Biochemist: The target is a metal-binding protein: MHKEELIALHQFMFTIKENLESENPNLSFEHYNSLKINPNQVHKSKMEHKHAIFVLGEEIAEAMKDVEPSASKRIAARMSELARRTEKEIDEMPDEKY

The starting nanobody, numbered sequentially, is: QVQLVESGGGLVQAGGSLRLSCAASGRTDSIKVMGWFRQAPGKEREIVGAIIIWFGFAYYADSVRGRVTISRDYAQNTVYLQMNSLKPEDTAVYYCAAVVKLSGNNNLSPDSFQYWGQGTQVTVSS

This is the structural model for those sequences.
Amino acid sequence: MHKEELIALHQFMFTIKENLESENPNLSFEHYNSLKINPNQVHKSKMEHKHAIFVLGEEIAEAMKDVEPSASKRIAARMSELARRTEKEIDEMPDEKY
Amino acid sequence: QVQLVESGGGLVQAGGSLRLSCAASGRTDSIKVMGWFRQAPGKEREIVGAIIIWFGFAYYADSVRGRVTISRDYAQNTVYLQMNSLKPEDTAVYYCAAVVKLSGNNNLSPDSFQYWGQGTQVTVSS
């Protein structure tokens, strides 16, 4: 997936986050928010956006656990694993600052 | 090009269930998001829910959350909307829609979806 497509997917996921927060103000996206990244930061690297997408996907899935408990748990676990792999790939990339 | 065809609409009593199908054909491997929308007479088209194809999870609008489920039959390129505990307020034309090209205006509005089915009528009687 190209960087522009990843950023656009990140924007779409961010819209879902905003809708969920407006419906339930008690939701916190603590891990995603701690990354200090959003879809408008087009200068951030492709892998940083990809990592943020997986972290956001995990927390969106957790927010849906009362609606679809088993599916949400499975999806959250997959997103968590993909986030971990992407973070490892970022740490192993030689000096590619963006 | 993607073509979408809905089926499964009909008349159902309040409290009943109905399953809608959306069969996709054409370049279906290019689909990024599948959504279900509905439009009641005199109202704007509104999202019911959407599934992110890459991740397989779904978002549901607050008005239907807990009563609807989106699922996929991967082999048949078909997306389902299972609706339970139906209410007269759920009476509408239901549309299947797809996002193929993600752009900078990605949101849950109809404008973000590029391909649409013709719609299927769901009528919930009191």
């Amino acid at each position: 997936m190209h960087k522009e497509e990843l950023i656009a997917l990140h924007q779409f996921m961010f819209t879902i986050k905003e809708n969920l927060e407006s419906e339930n103000p008690n939701l916190s996206f603590e891990h995603y928010n701690s990354l200090k990244i959003n879809p408008n930061q087009v200068h951030k690297s492709k892998m940083e956006h990809k990592h943020a997408i997986f972290v956001l996907g995990e927390e969106i899935a957790e927010a849906m656990k009362d609606v679809e408990p088993s599916a949400s748990k499975r999806i959250a676990a997959r997103m968590s694993e993909l986030a971990r792999r992407t973070e490892k790939e970022i740490d192993e990339m030689p000096d590619e600052k963006y | 090009q993607v073509q979408l065809v809905e089926s499964g609409g009909g008349l159902v009593q309040a409290g009943g269930s109905l399953r809608l199908s959306c069969a996709a054909s054409g370049r279906t491997d290019s689909i990024k998001v599948m959504g279900w929308f509905r439009q009641a007479p005199g109202k704007e088209r509104e999202i019911v829910g959407a599934i992110i194809i890459w991740f397989g999870f779904a978002y549901y609008a607050d008005s239907v959350r807990g009563r609807v489920t989106i699922s996929r039959d991967y082999a048949q390129n078909t997306v389902y909307l299972q609706m339970n505990s139906l209410k007269p307020e759920d009476t509408a034309v239901y549309y299947c829609a797809a996002v193929v090209k993600l752009s900078g205006n990605n949101n849950l509005s109809p404008d973000s979806f590029q391909y649409w089915g013709q719609g299927t009528q769901v009528t919930v009687s009191s």

Structural biologist: Every structure and change in binding here is predicted rather than measured.

Biochemist: In what direction, if any, would the binder swaps K32R, Y59E, L102Y and G104L together move predicted binding?

Structural biologist: Far downward, by prediction, with no reliable pose. Originally, binder Y59 in CDR2 lies against target I16 and L20 and hydrogen-bonds to E23, while binder L102 in CDR3 meets target A8 and L9. Glutamate might repel target E23, but no single swap can be blamed.

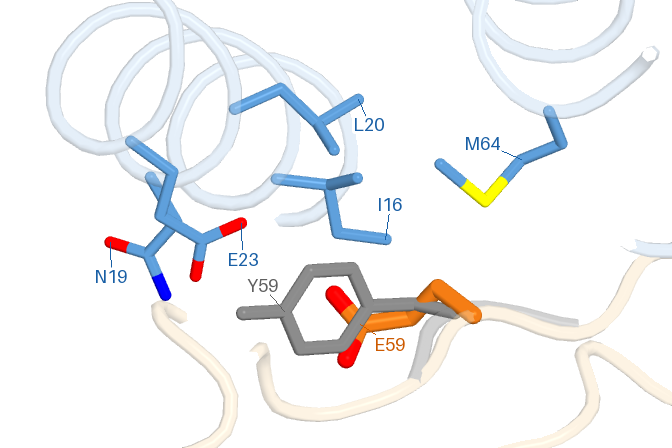
Y59E laid onto the earlier pose near target I16, L20 and E23, with the old side chain gray, the new orange and target residues blue. These views use one predicted model apiece and draw its polar contacts as dashes; the text counts only contacts that most of the models share.

Biochemist: Is G104P alone predicted to bind less well than the starting design?

Structural biologist: No, comparable binding is predicted. This CDR3 glycine grazes target Q11, and proline only brushes A8 and Q11, so little seems at stake. The starting design stays.

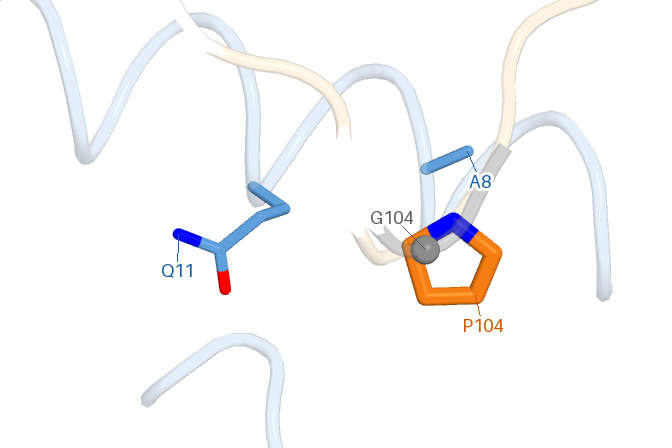
G104P beside target A8 and Q11.

Biochemist: How does modelled binding shift, if at all, with N107H?

Structural biologist: It shifts sharply upward in the prediction. The CDR3 asparagine rests against target T15; histidine hydrogen-bonds to it and lies against Q11 and F12. A ring with polar nitrogens plausibly suits this partly polar patch. The pose also moves, giving binder K32 a salt bridge to target E5. This becomes the running best.

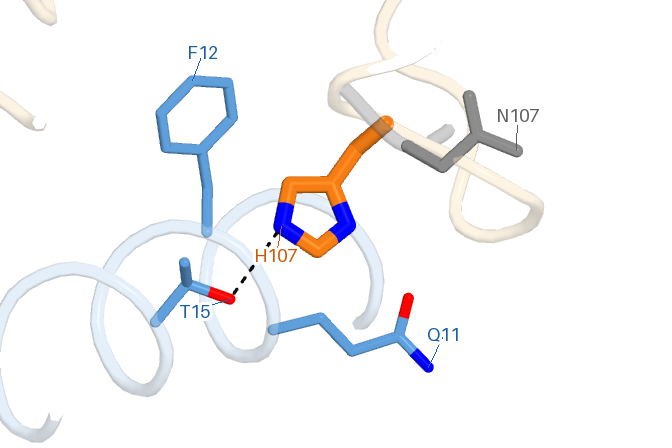
N107H near target Q11, F12 and T15, with the old binder laid onto the new pose.

Biochemist: Explain what W54E, F57I, A58T and G104P together do to computed binding.

Structural biologist: They are predicted to enhance it, and all four carry forward. In CDR2, W54 has no steady contact by now, and glutamate only skims target M1. Isoleucine replaces phenylalanine's broad hydrophobic contacts with a smaller set, target G57, I60 and M79. Threonine adds a hydrogen bond to target E68, while proline remains peripheral. The pose moves again: binder Y59 gains a hydrogen bond to target N19, and binder K32 loses its salt bridge. The credit can't be divided from this candidate.

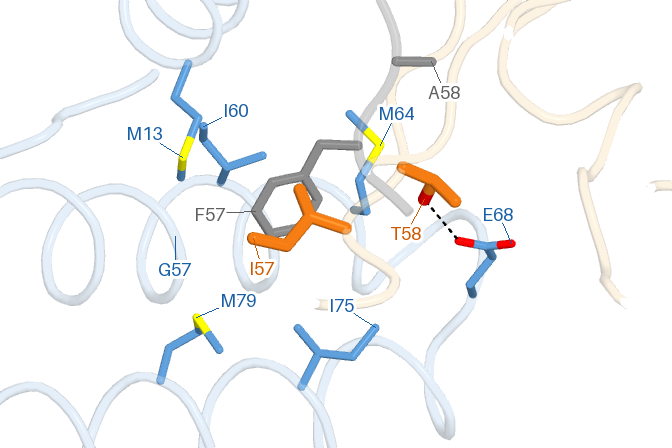
F57I and A58T among target G57, I60, E68 and M79.

Biochemist: Is L102N expected to impair binding?

Structural biologist: Yes, severely, by prediction. Leucine nestles against target A8, L9 and F12, whereas asparagine keeps only A8. A polar amide is probably a poor partner for that greasy patch, and the swap is dropped.

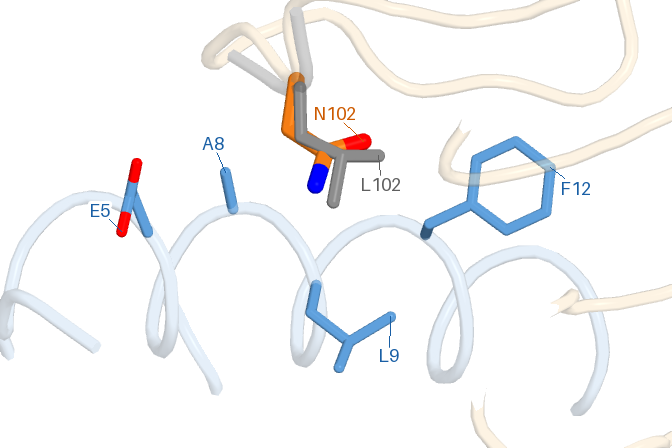
L102N near target A8, L9 and F12.

Biochemist: Which way, if any, would L108V move predicted binding?

Structural biologist: Downward, in the model, so leucine stays. From CDR3 it spans target F12, T15, I16 and N19. The shorter valine misses N19, and binder Y59's hydrogen bond to that residue also goes. Reach appears to matter.

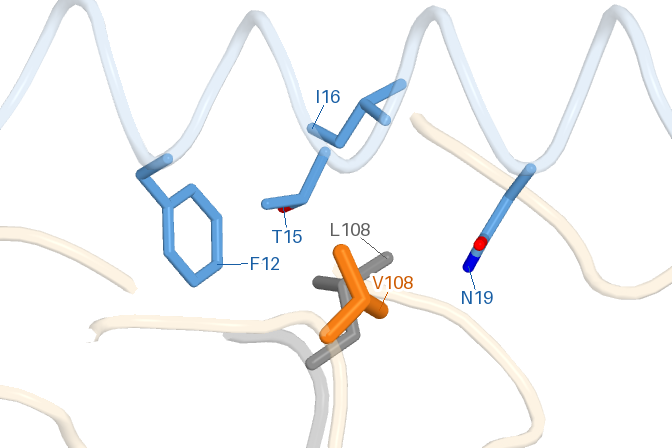
L108V against target F12, T15, I16 and N19.

Biochemist: Is H107F predicted to bind less well than the running best?

Structural biologist: Yes, weaker binding is expected. Phenylalanine lies against target A8, Q11 and F12 but cannot make histidine's hydrogen bond to T15. The extra packing apparently doesn't compensate, so histidine remains.

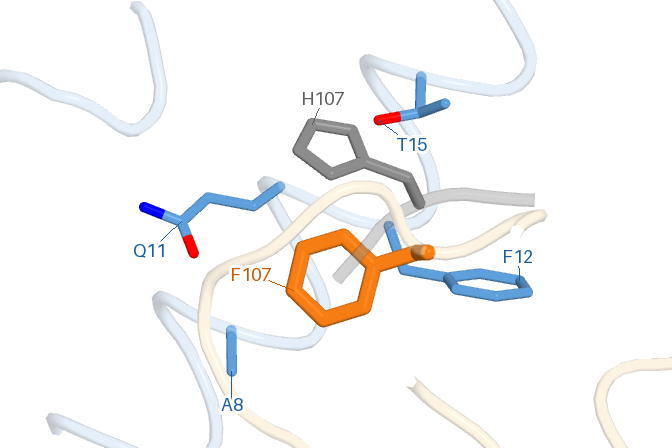
H107F near target A8, Q11, F12 and T15.

Biochemist: Can you tell me how modelled binding shifts, if at all, with G56I?

Structural biologist: It shifts far downward in the prediction, and glycine is kept. Either residue only grazes target I75, so direct contacts don't explain it. Perhaps this CDR2 turn needs a backbone shape that glycine adopts easily and branched isoleucine resists.

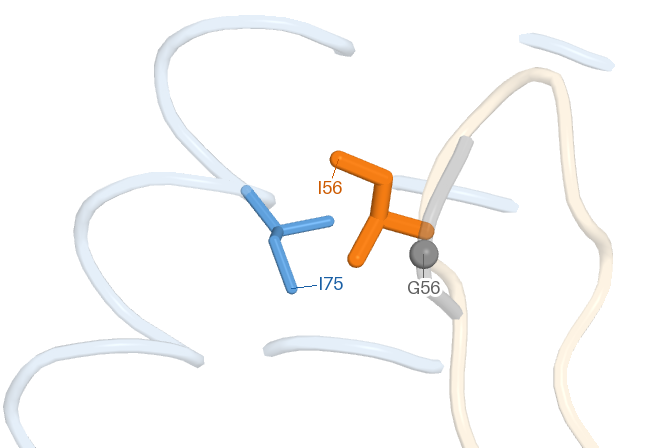
G56I beside target I75.

Biochemist: Explain what T58A does to computed binding.

Structural biologist: It leaves predicted binding about unchanged. Alanine gives up the hydrogen bond to target E68 and only brushes I60, M64 and E68. That bond therefore seems dispensable, and is unlikely to explain the earlier four-swap gain. The running best keeps threonine.

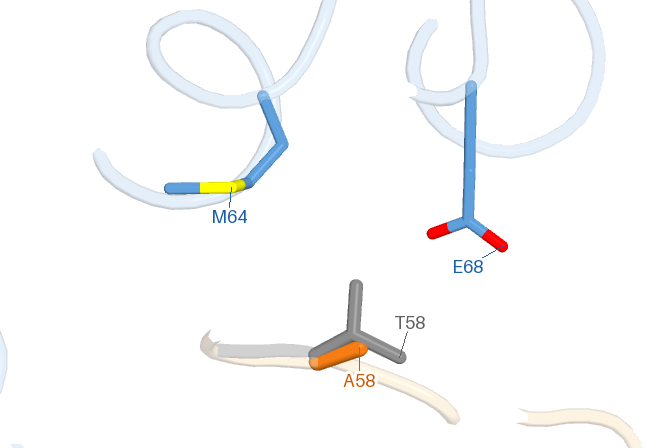
T58A near target M64 and E68.

Biochemist: Are F55V, S103M, P104L and N105L together expected to impair binding?

Structural biologist: Yes, predicted binding falls steeply, no dependable pose emerges, and none is kept. Binder F55 in CDR2 normally presses against target F54 and M79, while the three CDR3 residues only skim target A8 or Q11. Valine may be too small, or the bulkier loop may fit badly; this candidate can't separate the two.

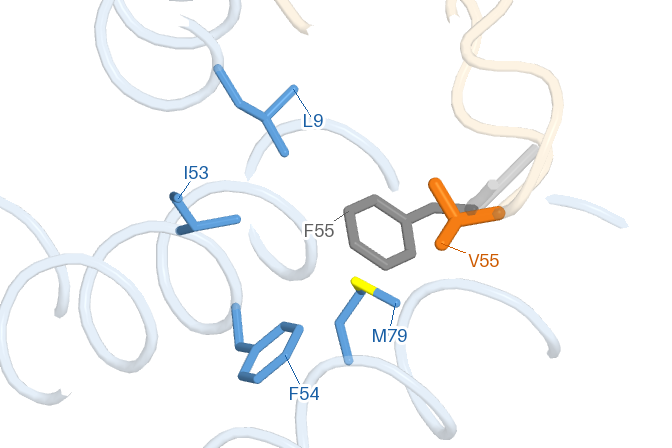
F55V laid onto the earlier pose near target L9, I53, F54 and M79.

Biochemist: In what direction, if any, would H107L move modelled binding?

Structural biologist: Downward, by prediction, so it is set aside. Leucine touches target F12 but forfeits the hydrogen bond to T15, and binder N106 loses its contact with target F12. Together with the phenylalanine result, this suggests histidine's polar bond matters more than hydrophobic bulk.

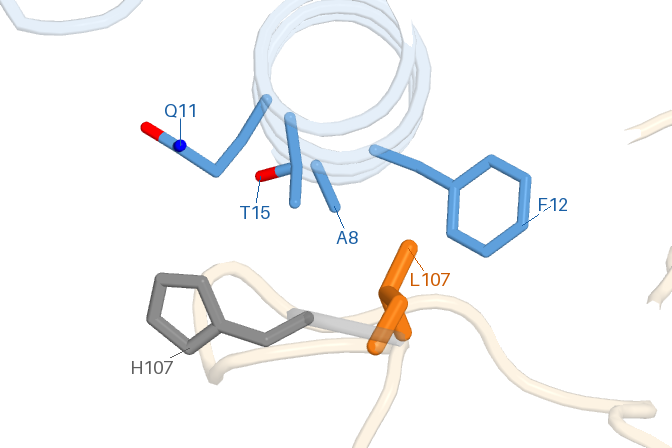
H107L near target F12 and T15.

Biochemist: Is the Y59H variant predicted to bind less well than the running best?

Structural biologist: No, similar binding is expected, and tyrosine stays. Histidine still lies against target I16 and L20 but lacks tyrosine's hydrogen bonds to N19 and E23. Binder F55 gains hydrophobic contacts while binder I57 loses some. Either those bonds contribute little or the rearrangement offsets them.

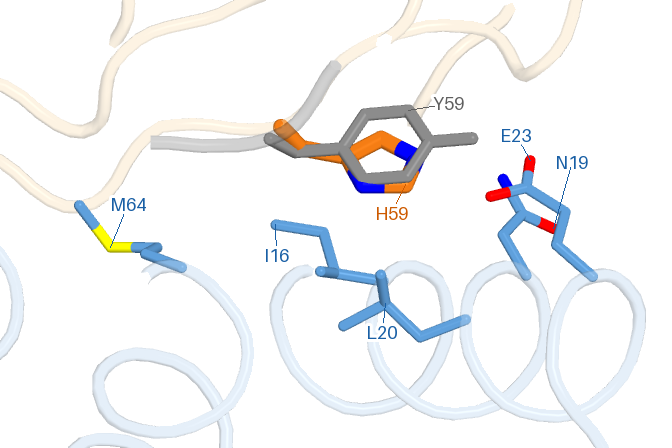
Y59H near target I16, N19, L20 and E23.

Biochemist: How would predicted binding shift, if at all, with F55Y?

Structural biologist: It doesn't shift appreciably in the model. Tyrosine preserves the contacts with target F54 and M79 and adds L82, while binder Y59 loses its bond to target N19. There seems to be room for a hydroxyl but no net reward, so phenylalanine remains.

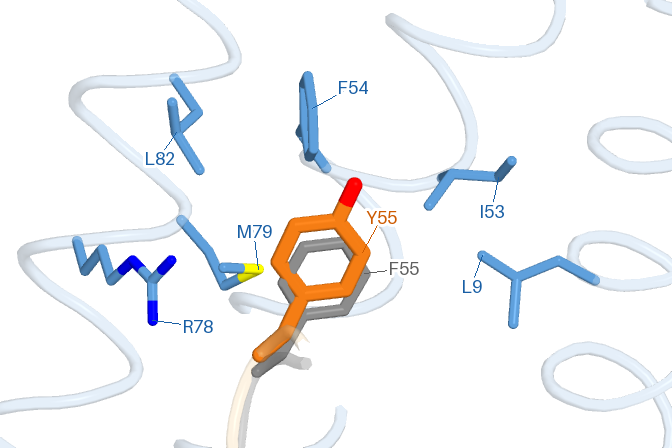
F55Y among target F54, M79 and L82.

Biochemist: Explain what I57M, T58R, S103D and N106L together do to computed binding.

Structural biologist: They are predicted to impair it greatly, and all are discarded. Methionine trades target M79 for M13 and I75. Arginine loses the bond to target E68 and leans on I75, while aspartate, like serine, just grazes target A8. Leucine keeps target F12 but loses the backbone hydrogen bond to T15. Binder L102 also slips off target A8 and L9, which could be costly, though no swap is isolated.

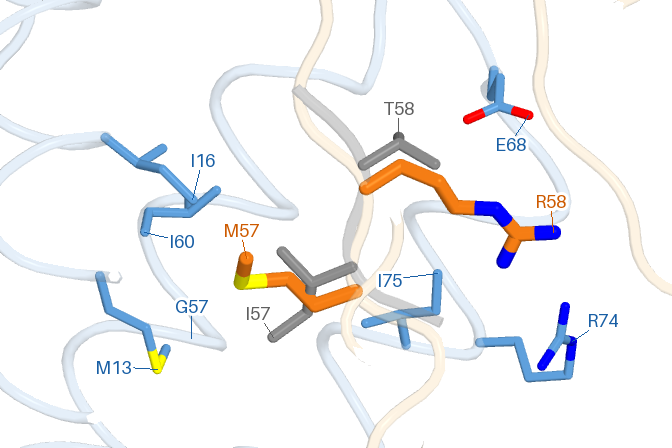
I57M and T58R near target M13, G57, I60, E68 and I75.

Biochemist: Is V33M expected to impair binding?

Structural biologist: Yes, a large loss is predicted, so valine stays. Both residues touch target F12 from CDR1, but with methionine, binder I52 loses target F12 and binder L102 loses target A8. The longer chain may crowd its neighbors out of place.

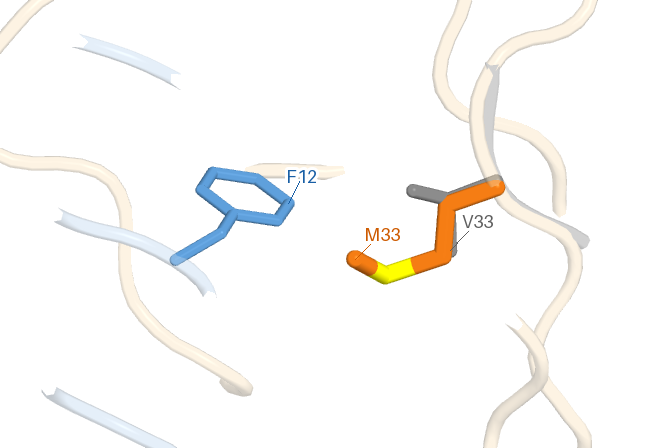
V33M against target F12.

Biochemist: Which way, if any, would I52T move modelled binding?

Structural biologist: Far downward, by prediction, and isoleucine is retained. From CDR2 it contacts target F12 and M13, whereas threonine reaches only F12. Threonine is smaller and brings a hydroxyl to a hydrophobic spot, and both could hurt.

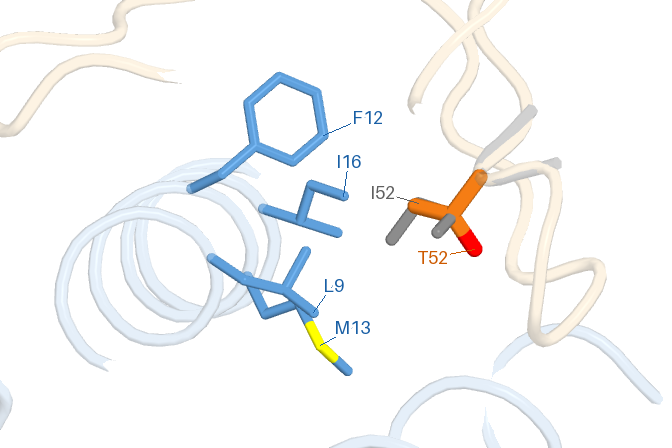
I52T near target F12 and M13.

Biochemist: Is L102V predicted to bind less well than the running best?

Structural biologist: Yes, much weaker binding is expected. Like asparagine, valine holds target A8 but loses L9 and F12; binder I52 also leaves target F12. Since valine is nonpolar, hydrophobicity alone seems insufficient without leucine's length and shape. The running best stands.

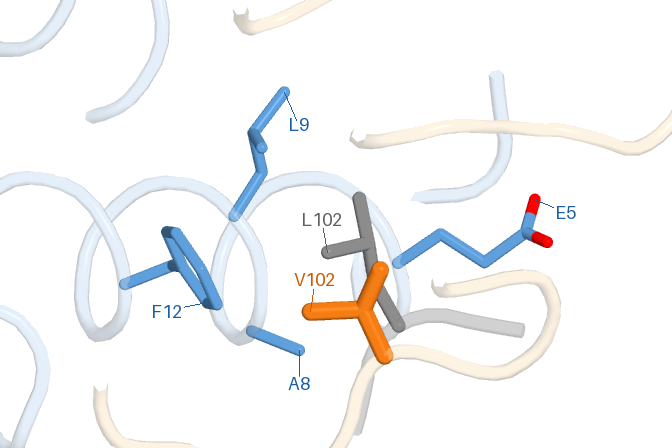
L102V near target A8, L9 and F12.

Biochemist: Which design is best overall?

Structural biologist: The one carrying W54E, F57I, A58T, G104P and N107H. It has a confidently modelled interface and is predicted to bind far better than the start: QVQLVESGGGLVQAGGSLRLSCAASGRTDSIKVMGWFRQAPGKEREIVGAIIIEFGITYYADSVRGRVTISRDYAQNTVYLQMNSLKPEDTAVYYCAAVVKLSPNNHLSPDSFQYWGQGTQVTVSS

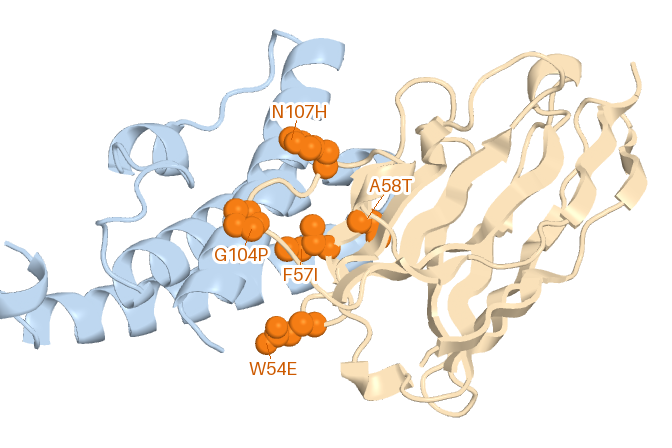
The final complex, with the target pale blue, the binder pale orange and side chains that differ from the start as orange spheres.

Biochemist: What does this target want from a binder?

Structural biologist: The predictions favor closely fitted hydrophobic side chains around target F12: compact valine at binder position 33, isoleucine at 52, and leucines at 102 and 108. They favor histidine at 107, hydrogen-bonded to target T15, and glycine at 56. Binder I57 and an aromatic ring at 55 cover the patch around target M79. Framework residues also take part, with binder Y60 bonding to target E68 and binder R65 pairing with target E23, though neither is varied.

There is modelled latitude for alanine at binder 58, histidine at 59 and glycine or proline at 104. The predictions argue against shortening the side chains at 52, 102 or 108, putting polar residues at 52 or 102, adding bulk at 33 or 56, and trading histidine's hydrogen bond at 107 for purely hydrophobic contact.